# A minibinder on the helix and N-terminal strand of an acyl-CoA thioester hydrolase

The most distinctive residue of this site is a tyrosine, on a target helix whose neighbouring positions are mostly small or greasy. A lysine lies further along the same helix, and a strand near the target's N-terminus adds two phenylalanines. The target is a putative acyl-CoA thioester hydrolase, an enzyme class that cleaves the thioester bond between acyl groups and coenzyme A. The binder is a 90-residue minibinder. Everything below, structures and binding outcomes alike, was computed; nothing was measured at the bench.

Target sequence: MPGKQHEVNFRFLAQPTDVNFGGKVHGGMVMKWIDQAGYACAVAWSGAYCVTASVSGIQFVKPILIGDMVTVRARLIHTGRSSMHMAVDVLARDLRSDEHRLATSCVMVFVALDAPEGKPTPVPTWQPRDDHERLLQEQAMKLMNLSKEMEQLVDAHVAEGV

Starting binder sequence: MEEKFRIRLLFLDEDGDISEEELEADEEVKEELEKLIEENEDVDDLEELKEIIAKFLKEKFPDKDANVIKHGDALFVRFGNFILLIERVR

Backbone model:
């Protein structure tokens, strides 16, 4: 139901097919998991066709190993008119341990469309339910402003030519 | 293993608000979707599979809040409080 589900969690074991030659999950696979979890959350919230608008602040902090229990958590932390900002975290746990490691984190922005290749369409407004979620929303808005500044720097660099 | 697709089920009710009646209805949709996907294992094109699933949902569950979306190399089938993620692995 639109406007009801603001968080999704993927849980699975890292498989031999997910890893590079050293038994570590390669970054491309982790980015695919992040995109899928964020996209699922955006579709759950909006009920609409969505596109990825940006990925910001991606940090590969710790490796994910074959046989780890992986949790990919996407949480809605801010809504614009047609946009949804998701905090996406990848947690890993060795099955022989009770400790979860934060392996990767980022913020993603998705935009809901009224049809494939259509126009942006409104999404239900997300409101933080407690002080923790208010902080996450504040952080999302700060990241959005920083991302706009970074886009301007990147555009200027590309325009000058290399 | 001969499957071309990897299927993952996401449960979306993090607050536990779903009733047993809603869960049972969602489970029925899930079972029918899994059967439909198995019956169409020969379909290689995700867009074609998407259209098969979309038609099925409209015909079998016309009153269900459901849709199917292709994104990347996967289909996202939302129905009630679940998303069924169907990913091509071959």
């Amino acid at each position: 139901m639109p406007g009801k589900q603001h968080e999704v969690n993927f849980r699975f074991l890292a498989q031999p097919t997910d890893v590079n030659f050293g038994g570590k999950v390669h970054g491309g696979m982790v980015m695919k998991w992040i995109d899928q979890a964020g996209y699922a959350c955006a579709v759950a919230w909006s009920g609409a066709y969505c596109v990825t608008a940006s990925v910001s602040g991606i940090q590969f902090v710790k490796p994910i190993l074959i046989g780890d229990m992986v949790t990919v958590r996407a949480r809605l932390i801010h809504t614009g008119r047609s946009s949804m900002h998701m905090a996406v975290d990848v947690l890993a746990r060795d099955l022989r341990s009770d400790e979860h490691r934060l392996a990767t984190s980022c913020v993603m922005v998705f935009v809901a469309l009224d049809a494939p290749e259509g126009k942006p369409t409104p999404v239900p407004t997300w409101q933080p339910r407690d002080d923790h979620e208010r902080l996450l929303q504040e952080q999302a808005m700060k990241l959005m402003n920083l991302s706009k500044e970074m886009e301007q720097l990147v555009d200027a660099h590309v325009a000058e030519g290399v | 293993m001969e499957e071309k697709f990897r299927i993952r089920l996401l449960f979306l009710d993090e607050d536990g608000d779903i009733s047993e009646e809603e869960l049972e209805a969602d489970e029925e949709v899930k079972e029918e979707l899994e059967k439909l996907i198995e019956e169409n294992e020969d379909v290689d094109d995700l867009e074609e599979l998407k259209e098969i699933i979309a038609k099925f949902l409209k015909e079998k569950f016309p009153d269900k809040d459901a849709n199917v979306i292709k994104h990347g190399d996967a289909l996202f089938v939302r129905f009630g409080n679940f998303i069924l993620l169907i990913e091509r692995v071959r």

The tyrosine is Y39, and in the starting model the binder's I69, H71 and F76 gathered around it. The lysine, K32, faced the binder's D73 and E87. The phenylalanines, F10 and F12, met the binder's first strand through L10 and R8, with L85 also against F10. This starting design was the first current lead.

## F76N/E87S

Once F76N/E87S was made, the predicted interaction with the target was severely undermined, so the current lead stayed in place. F76, on the binder's third strand, had lain against Q36, Y39 and A40. E87, on the fourth, had formed a salt bridge with K32. The mutant could not be placed reliably on the target, so its new contacts are unknown. The loss probably reflects a polar side chain replacing an aromatic one beside Y39, a missing negative charge opposite K32, or both.

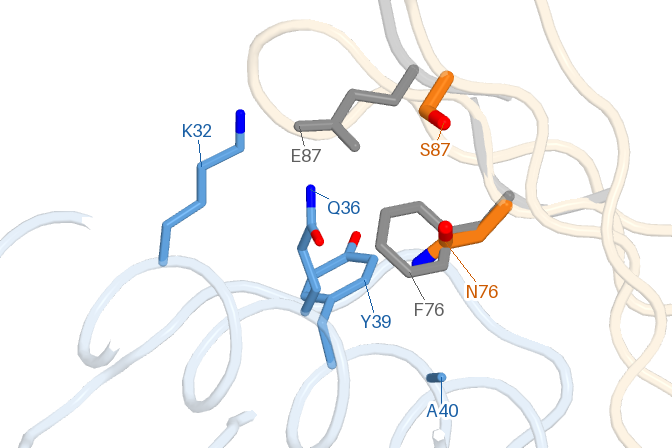
Close-up of F76N/E87S laid onto the earlier design's pose, with target residues K32, Q36, Y39 and A40 in blue, the old side chains in gray and the new ones in orange. Here and below, any dashes link polar atoms that lie close in one sampled model; some don't hold up in repeat predictions, and the text doesn't count them.

## D65W/I69L

In comparison to the current lead, the binder carrying D65W/I69L showed a predicted loss of affinity for the target, and it was not carried forward. D65, in a loop, had made only slight contact with the target's M1 and P2. I69, on the second strand, had nestled among Y39, V43 and Y49. The mutant's pose was too uncertain to show what replaced these contacts. Leucine is as greasy as isoleucine and about the same size, so the contacts do not explain the result, and the tryptophan may have contributed.

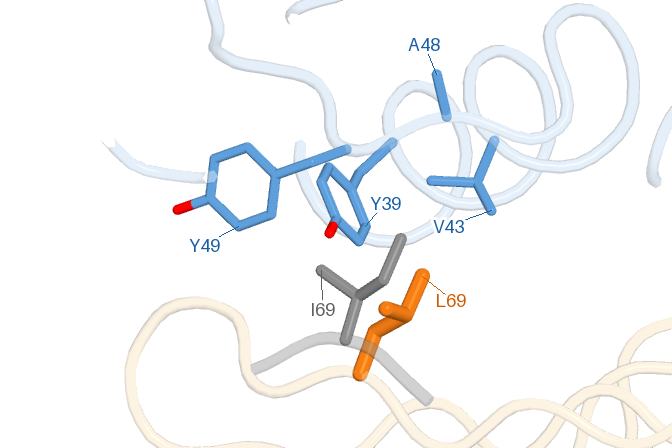
Close-up of I69L, with target residues Y39, V43, A48 and Y49.

## R8Y/G80E

When R8Y/G80E was modelled, the complex with the target was greatly stabilized, by prediction, and this mutant became the current lead. R8, on the first strand, had rested on F12; Y8 lay against F10 instead. G80, a loop residue with only a light touch on M1, became E80, whose backbone hydrogen-bonded with the backbone of M1. Elsewhere, F11 and D13 gained backbone pairings with the target's N9 and E7, and the D65 side chain bonded to the backbone of M1. An aromatic ring plausibly suits this phenylalanine-rich strand better than a charged side chain, though the two edits were not separated here.

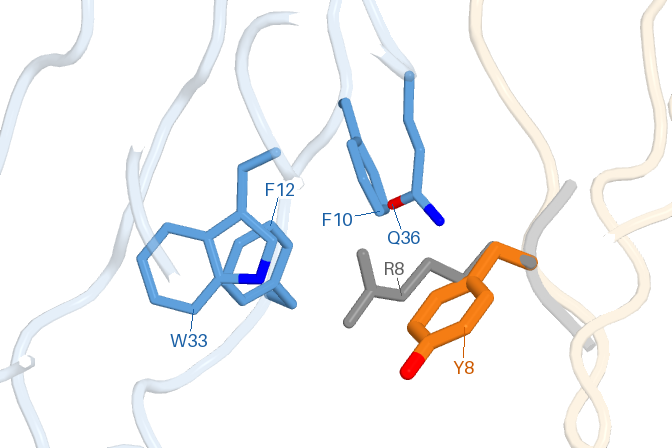
Close-up of R8Y, with target residues F10, F12, W33 and Q36.

## Y8R/F11I

Y8R/F11I may render the binder, relative to the current lead, far less potent at binding the target, according to the prediction. The lead was kept. The first edit put arginine back at position 8, where Y8 had been in contact with F10. The second changed F11, a neighbour on the same strand that met N9 through its backbone alone. No dependable pose emerged, so the fate of either contact is unknown. Giving up the aromatic ring at position 8 may have hurt, but the pair does not show how much F11I mattered.

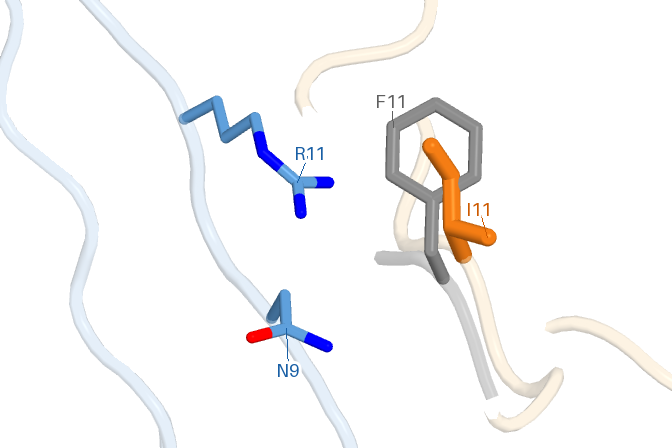
Close-up of F11I, with target residues N9 and R11.

## Y8F/I69V

Once Y8F/I69V is made, the binder is predicted to grip the target much more loosely than the current lead does, so the lead did not change. F8 kept its place against F10, having lost only the tyrosine's hydroxyl. At position 69, the smaller valine still touched Y39 but no longer reached V43 or Y49. The side chain of N67 also lost its hydrogen bond to the backbone of G47. The shorter side chain at position 69 probably filled its pocket less well, though Y8F cannot be cleared of blame.

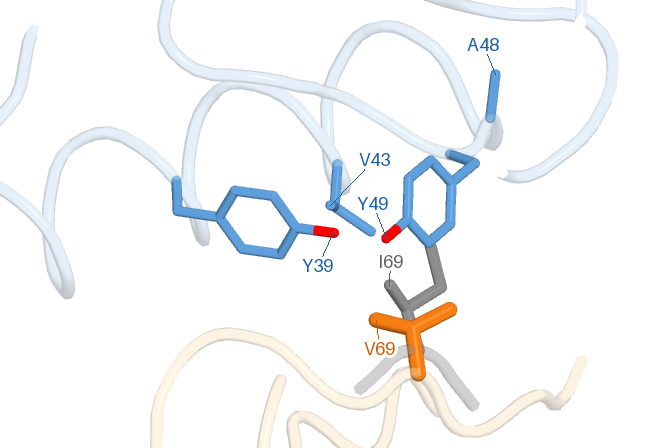
Close-up of I69V, with target residues Y39, V43, A48 and Y49.

## I69F

I69F — predicted call: better. This single edit was carried forward as the current lead. I69 had touched Y39, V43 and Y49; F69 kept all of these and added A48. Nearby, R78 gave up its greasy contact with V43, and its side chain instead hydrogen-bonded to the backbones of V43 and A44. N67 lost its bond to the backbone of G47, evidently a tolerable cost here. The likely gain is the larger aromatic surface offered to two tyrosines and a valine.

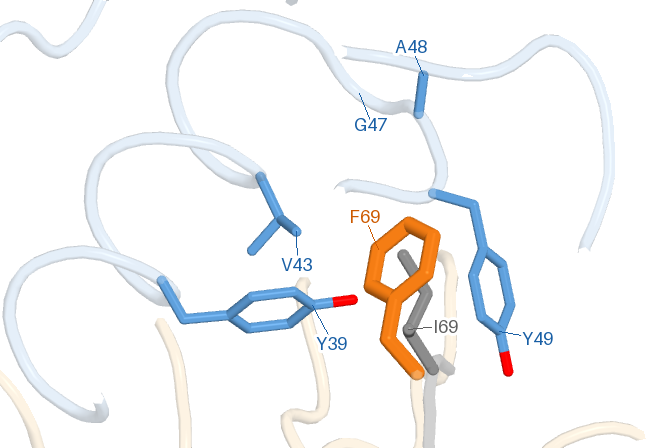
Close-up of I69F, with target residues Y39, V43, G47, A48 and Y49.

## Y8R

Once Y8R was made, the predicted interaction with the target was undermined, and the current lead remained. Tested alone, the edit moved the contact at position 8 from F10 to F12. D13 lost its backbone pairing with E7, although its negative charge also no longer sat close to that like-charged residue. Because nothing else was changed, the loss can be assigned to this edit. Arginine can still lie against a phenylalanine, but it is probably a poorer partner than tyrosine because it brings a charge to a greasy surface.

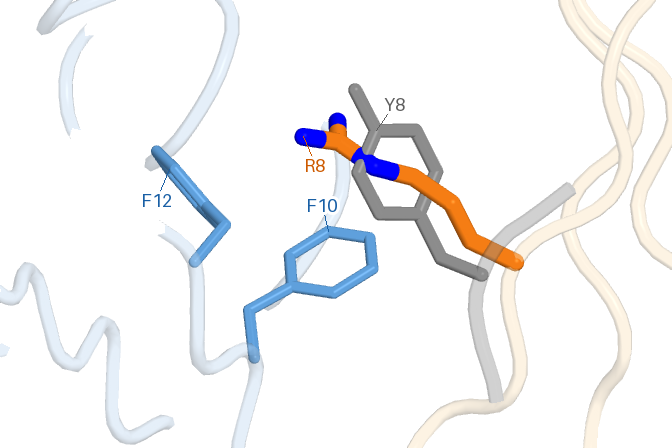
Close-up of Y8R, with target residues F10 and F12.

## I83V

In comparison to the current lead, the binder carrying I83V showed essentially no change in predicted affinity for the target, and the lead was retained. I83 sits on the fourth strand, against A40 of the target helix. V83 made the same contact. Valine is only slightly smaller than isoleucine and just as greasy, which probably explains why the substitution was tolerated.

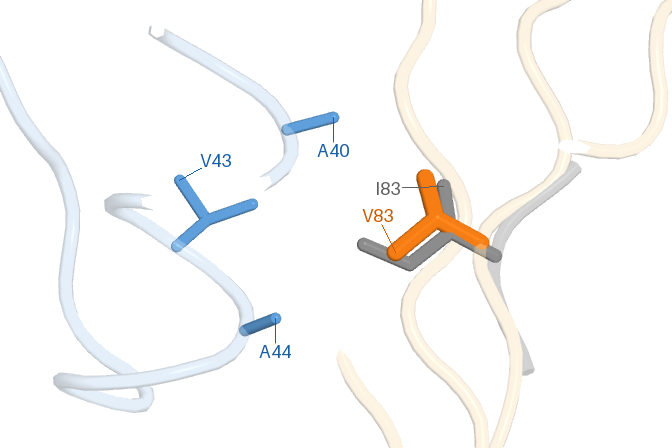
Close-up of I83V, with target residues A40, V43 and A44.

## Y8R/D15E

When Y8R/D15E was modelled, the complex with the target was destabilized, by prediction, and the mutant was set aside. R8 now touched both F10 and F12, so the number of phenylalanines in reach does not account for the drop. D15, a loop residue, had formed a salt bridge with the target's R129; the longer E15 held no stable contact. The backbone pairing between D13 and E7 was lost as well. The arginine probably carried at least part of the cost, as it had when tested alone.

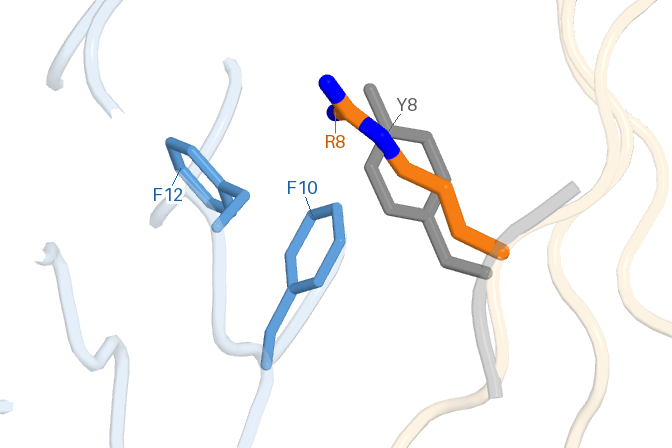
Close-up of Y8R, here made together with D15E, with target residues F10 and F12.

## E3S/L85M

E3S/L85M may render the binder, relative to the current lead, about equally potent at binding the target, as far as the prediction can tell. The lead stayed. E3, in a loop, had no stable contact with the target, and neither did S3. On the fourth strand, M85 lay against F10 and Q36 just as L85 had. Methionine is similar to leucine in size and greasiness, which probably let it stand in.

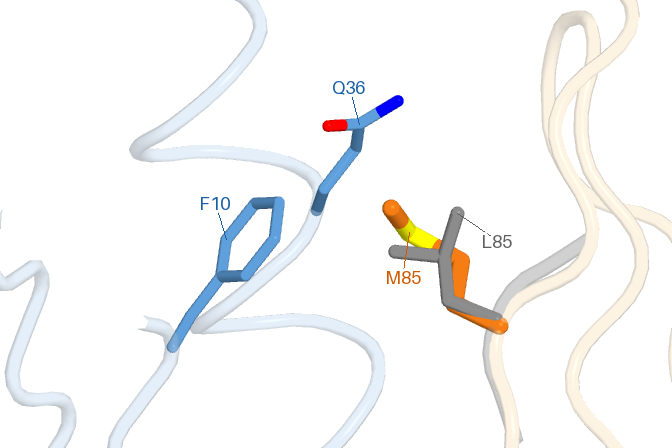
Close-up of L85M, with target residues F10 and Q36.

## K70T/I83T

Once K70T/I83T is made, the binder is predicted to grip the target far more loosely than the current lead does, so it was not adopted. K70, on the second strand, had only brushed Y39 and Y49, and T70 did the same. At position 83, the firm contact with A40 shrank to a glancing one. Threonine is close to valine in size but more polar, so polarity at position 83 is a plausible cause. K70T was not tested apart from it.

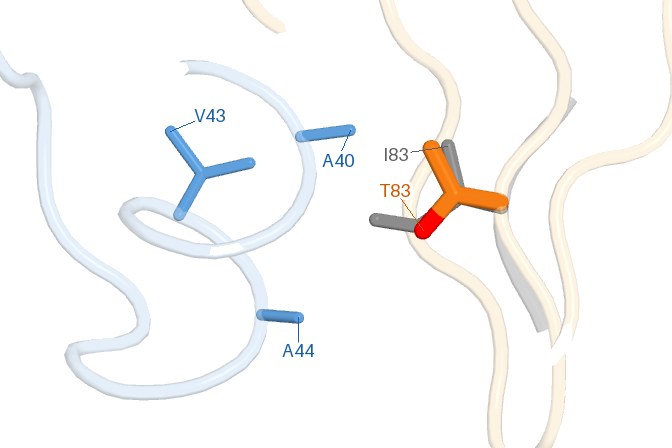
Close-up of I83T, with target residues A40, V43 and A44.

## E14Q/I83E

E14Q/I83E — predicted call: far worse. The current lead held. E14, in the loop after the first strand, had made slight contact with K4, while I83 had sat against A40. The model gave no trustworthy placement for the mutant, so neither new contact can be described. A charged glutamate in a greasy spot beside an alanine is the likelier problem, but the loss of E14's own charge came with it.

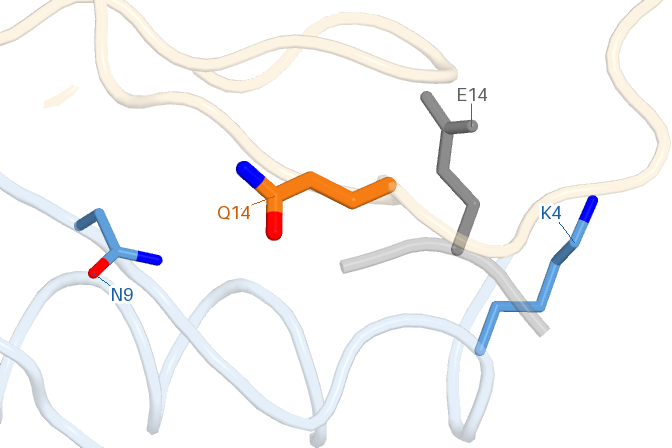
Close-up of E14Q laid onto the earlier design's pose, with target residues K4 and N9.

## L85A

Once L85A was made, the predicted interaction with the target was undermined, and the lead was left unchanged. L85 had covered F10 and Q36; A85 kept no stable contact with the target. The R78 side chain gained a hydrogen bond to the backbone of M1, which evidently did not make up the difference. As the only edit, L85A isolates the effect: this position seems to need a side chain long enough to reach F10.

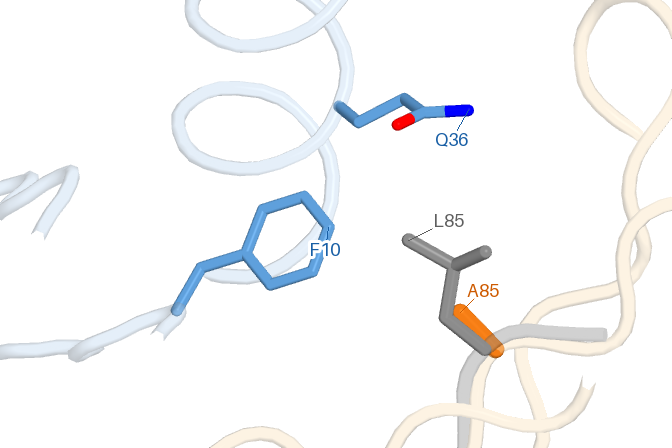
Close-up of L85A, with target residues F10 and Q36.

## K70L/F76D

In comparison to the current lead, the binder carrying K70L/F76D showed a large predicted loss of affinity for the target, and it went no further. K70 had only grazed Y39 and Y49, whereas F76 had been well seated against Q36, Y39 and A40. The mutant's position on the target could not be settled. Replacing an aromatic ring with a small negative charge beside Y39 probably did much of the harm, though K70L may have added to it.

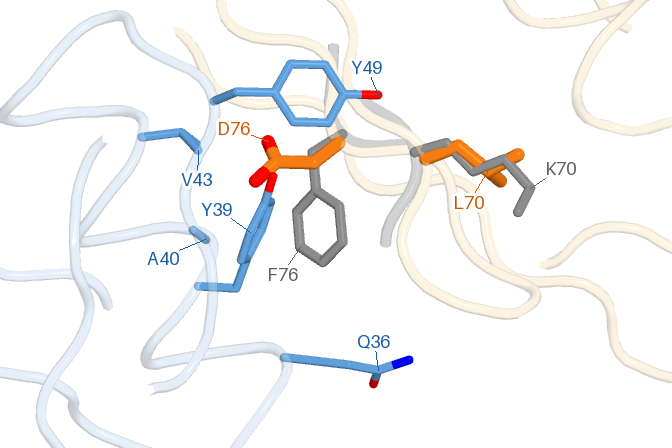
Close-up of K70L/F76D laid onto the earlier design's pose, with target residues Q36, Y39, A40, V43 and Y49.

## L10M/F11I

When L10M/F11I was modelled, the complex with the target was stabilized, by prediction, and the mutant became the current lead. L10 had touched V8 and F10; M10 kept both and also reached Q36 and A40. I11 preserved the backbone pairing with N9. The D13 side chain now rested on Q5 and hydrogen-bonded to the backbones of H6 and E7, while R78 lost its contact with G47. Methionine's long, flexible side chain may explain the wider reach, but the two edits were not separated.

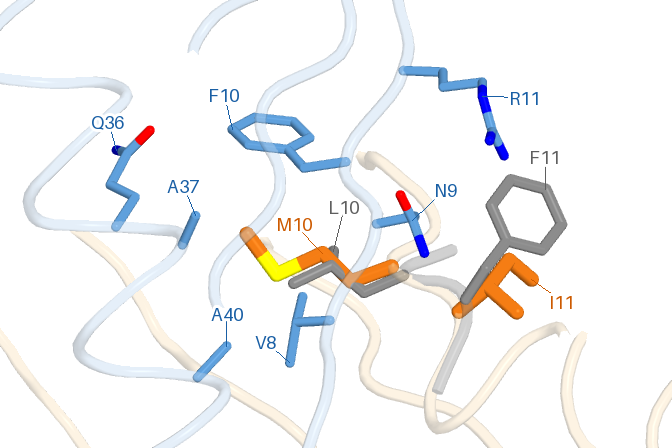
Close-up of L10M/F11I, with target residues V8, N9, F10, R11, Q36, A37 and A40.

## The final design

The last lead is the overall best, predicted to bind far better than the start. It carries R8Y, L10M, F11I, I69F and G80E, and its modelled interface is confident. One blemish is D15, whose negative charge now lies near that of E7.

Final binder sequence: MEEKFRIYLMILDEDGDISEEELEADEEVKEELEKLIEENEDVDDLEELKEIIAKFLKEKFPDKDANVFKHGDALFVRFENFILLIERVR

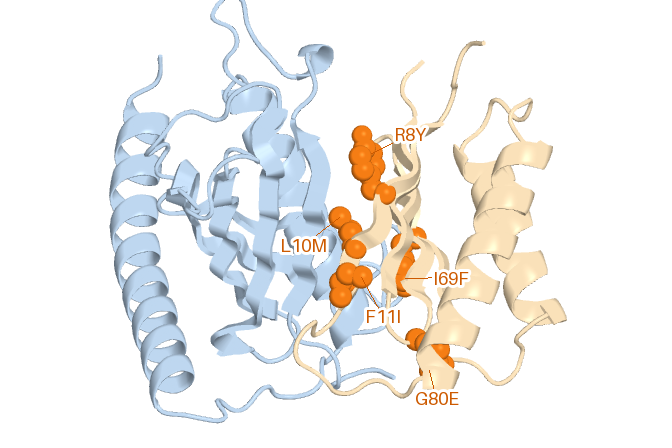
The whole final complex, with the target in pale blue, the binder in pale orange and the side chains that differ from the start as orange spheres.

## What this target wants from a binder

The predictions favor a greasy, partly aromatic face against the target's helix and N-terminal strand, with charges kept to the edges. Position 8 favors tyrosine over arginine, which lost both alone and in company; phenylalanine there remains unresolved. Position 69 favors phenylalanine, which fills the space around Y39, V43 and Y49, while leucine and valine fared worse, each alongside another edit.

F76 looks worth keeping, since both polar replacements did badly, though never alone. Position 83 accepts isoleucine or valine against A40, and threonine and glutamate are best avoided, with the same caution about paired edits. Position 85 needs length: leucine and methionine appear interchangeable, but alanine is too short. Methionine at position 10 is promising but unproven by itself. F11I appeared in one losing pair and one winning pair, so its own effect is open.

At the rim, an acid at position 87 suits K32, although its removal was tried only together with the loss of F76. H71 and L12 also sit in the final interface, against Y39 and A44 respectively, but were never varied, so their importance is untested.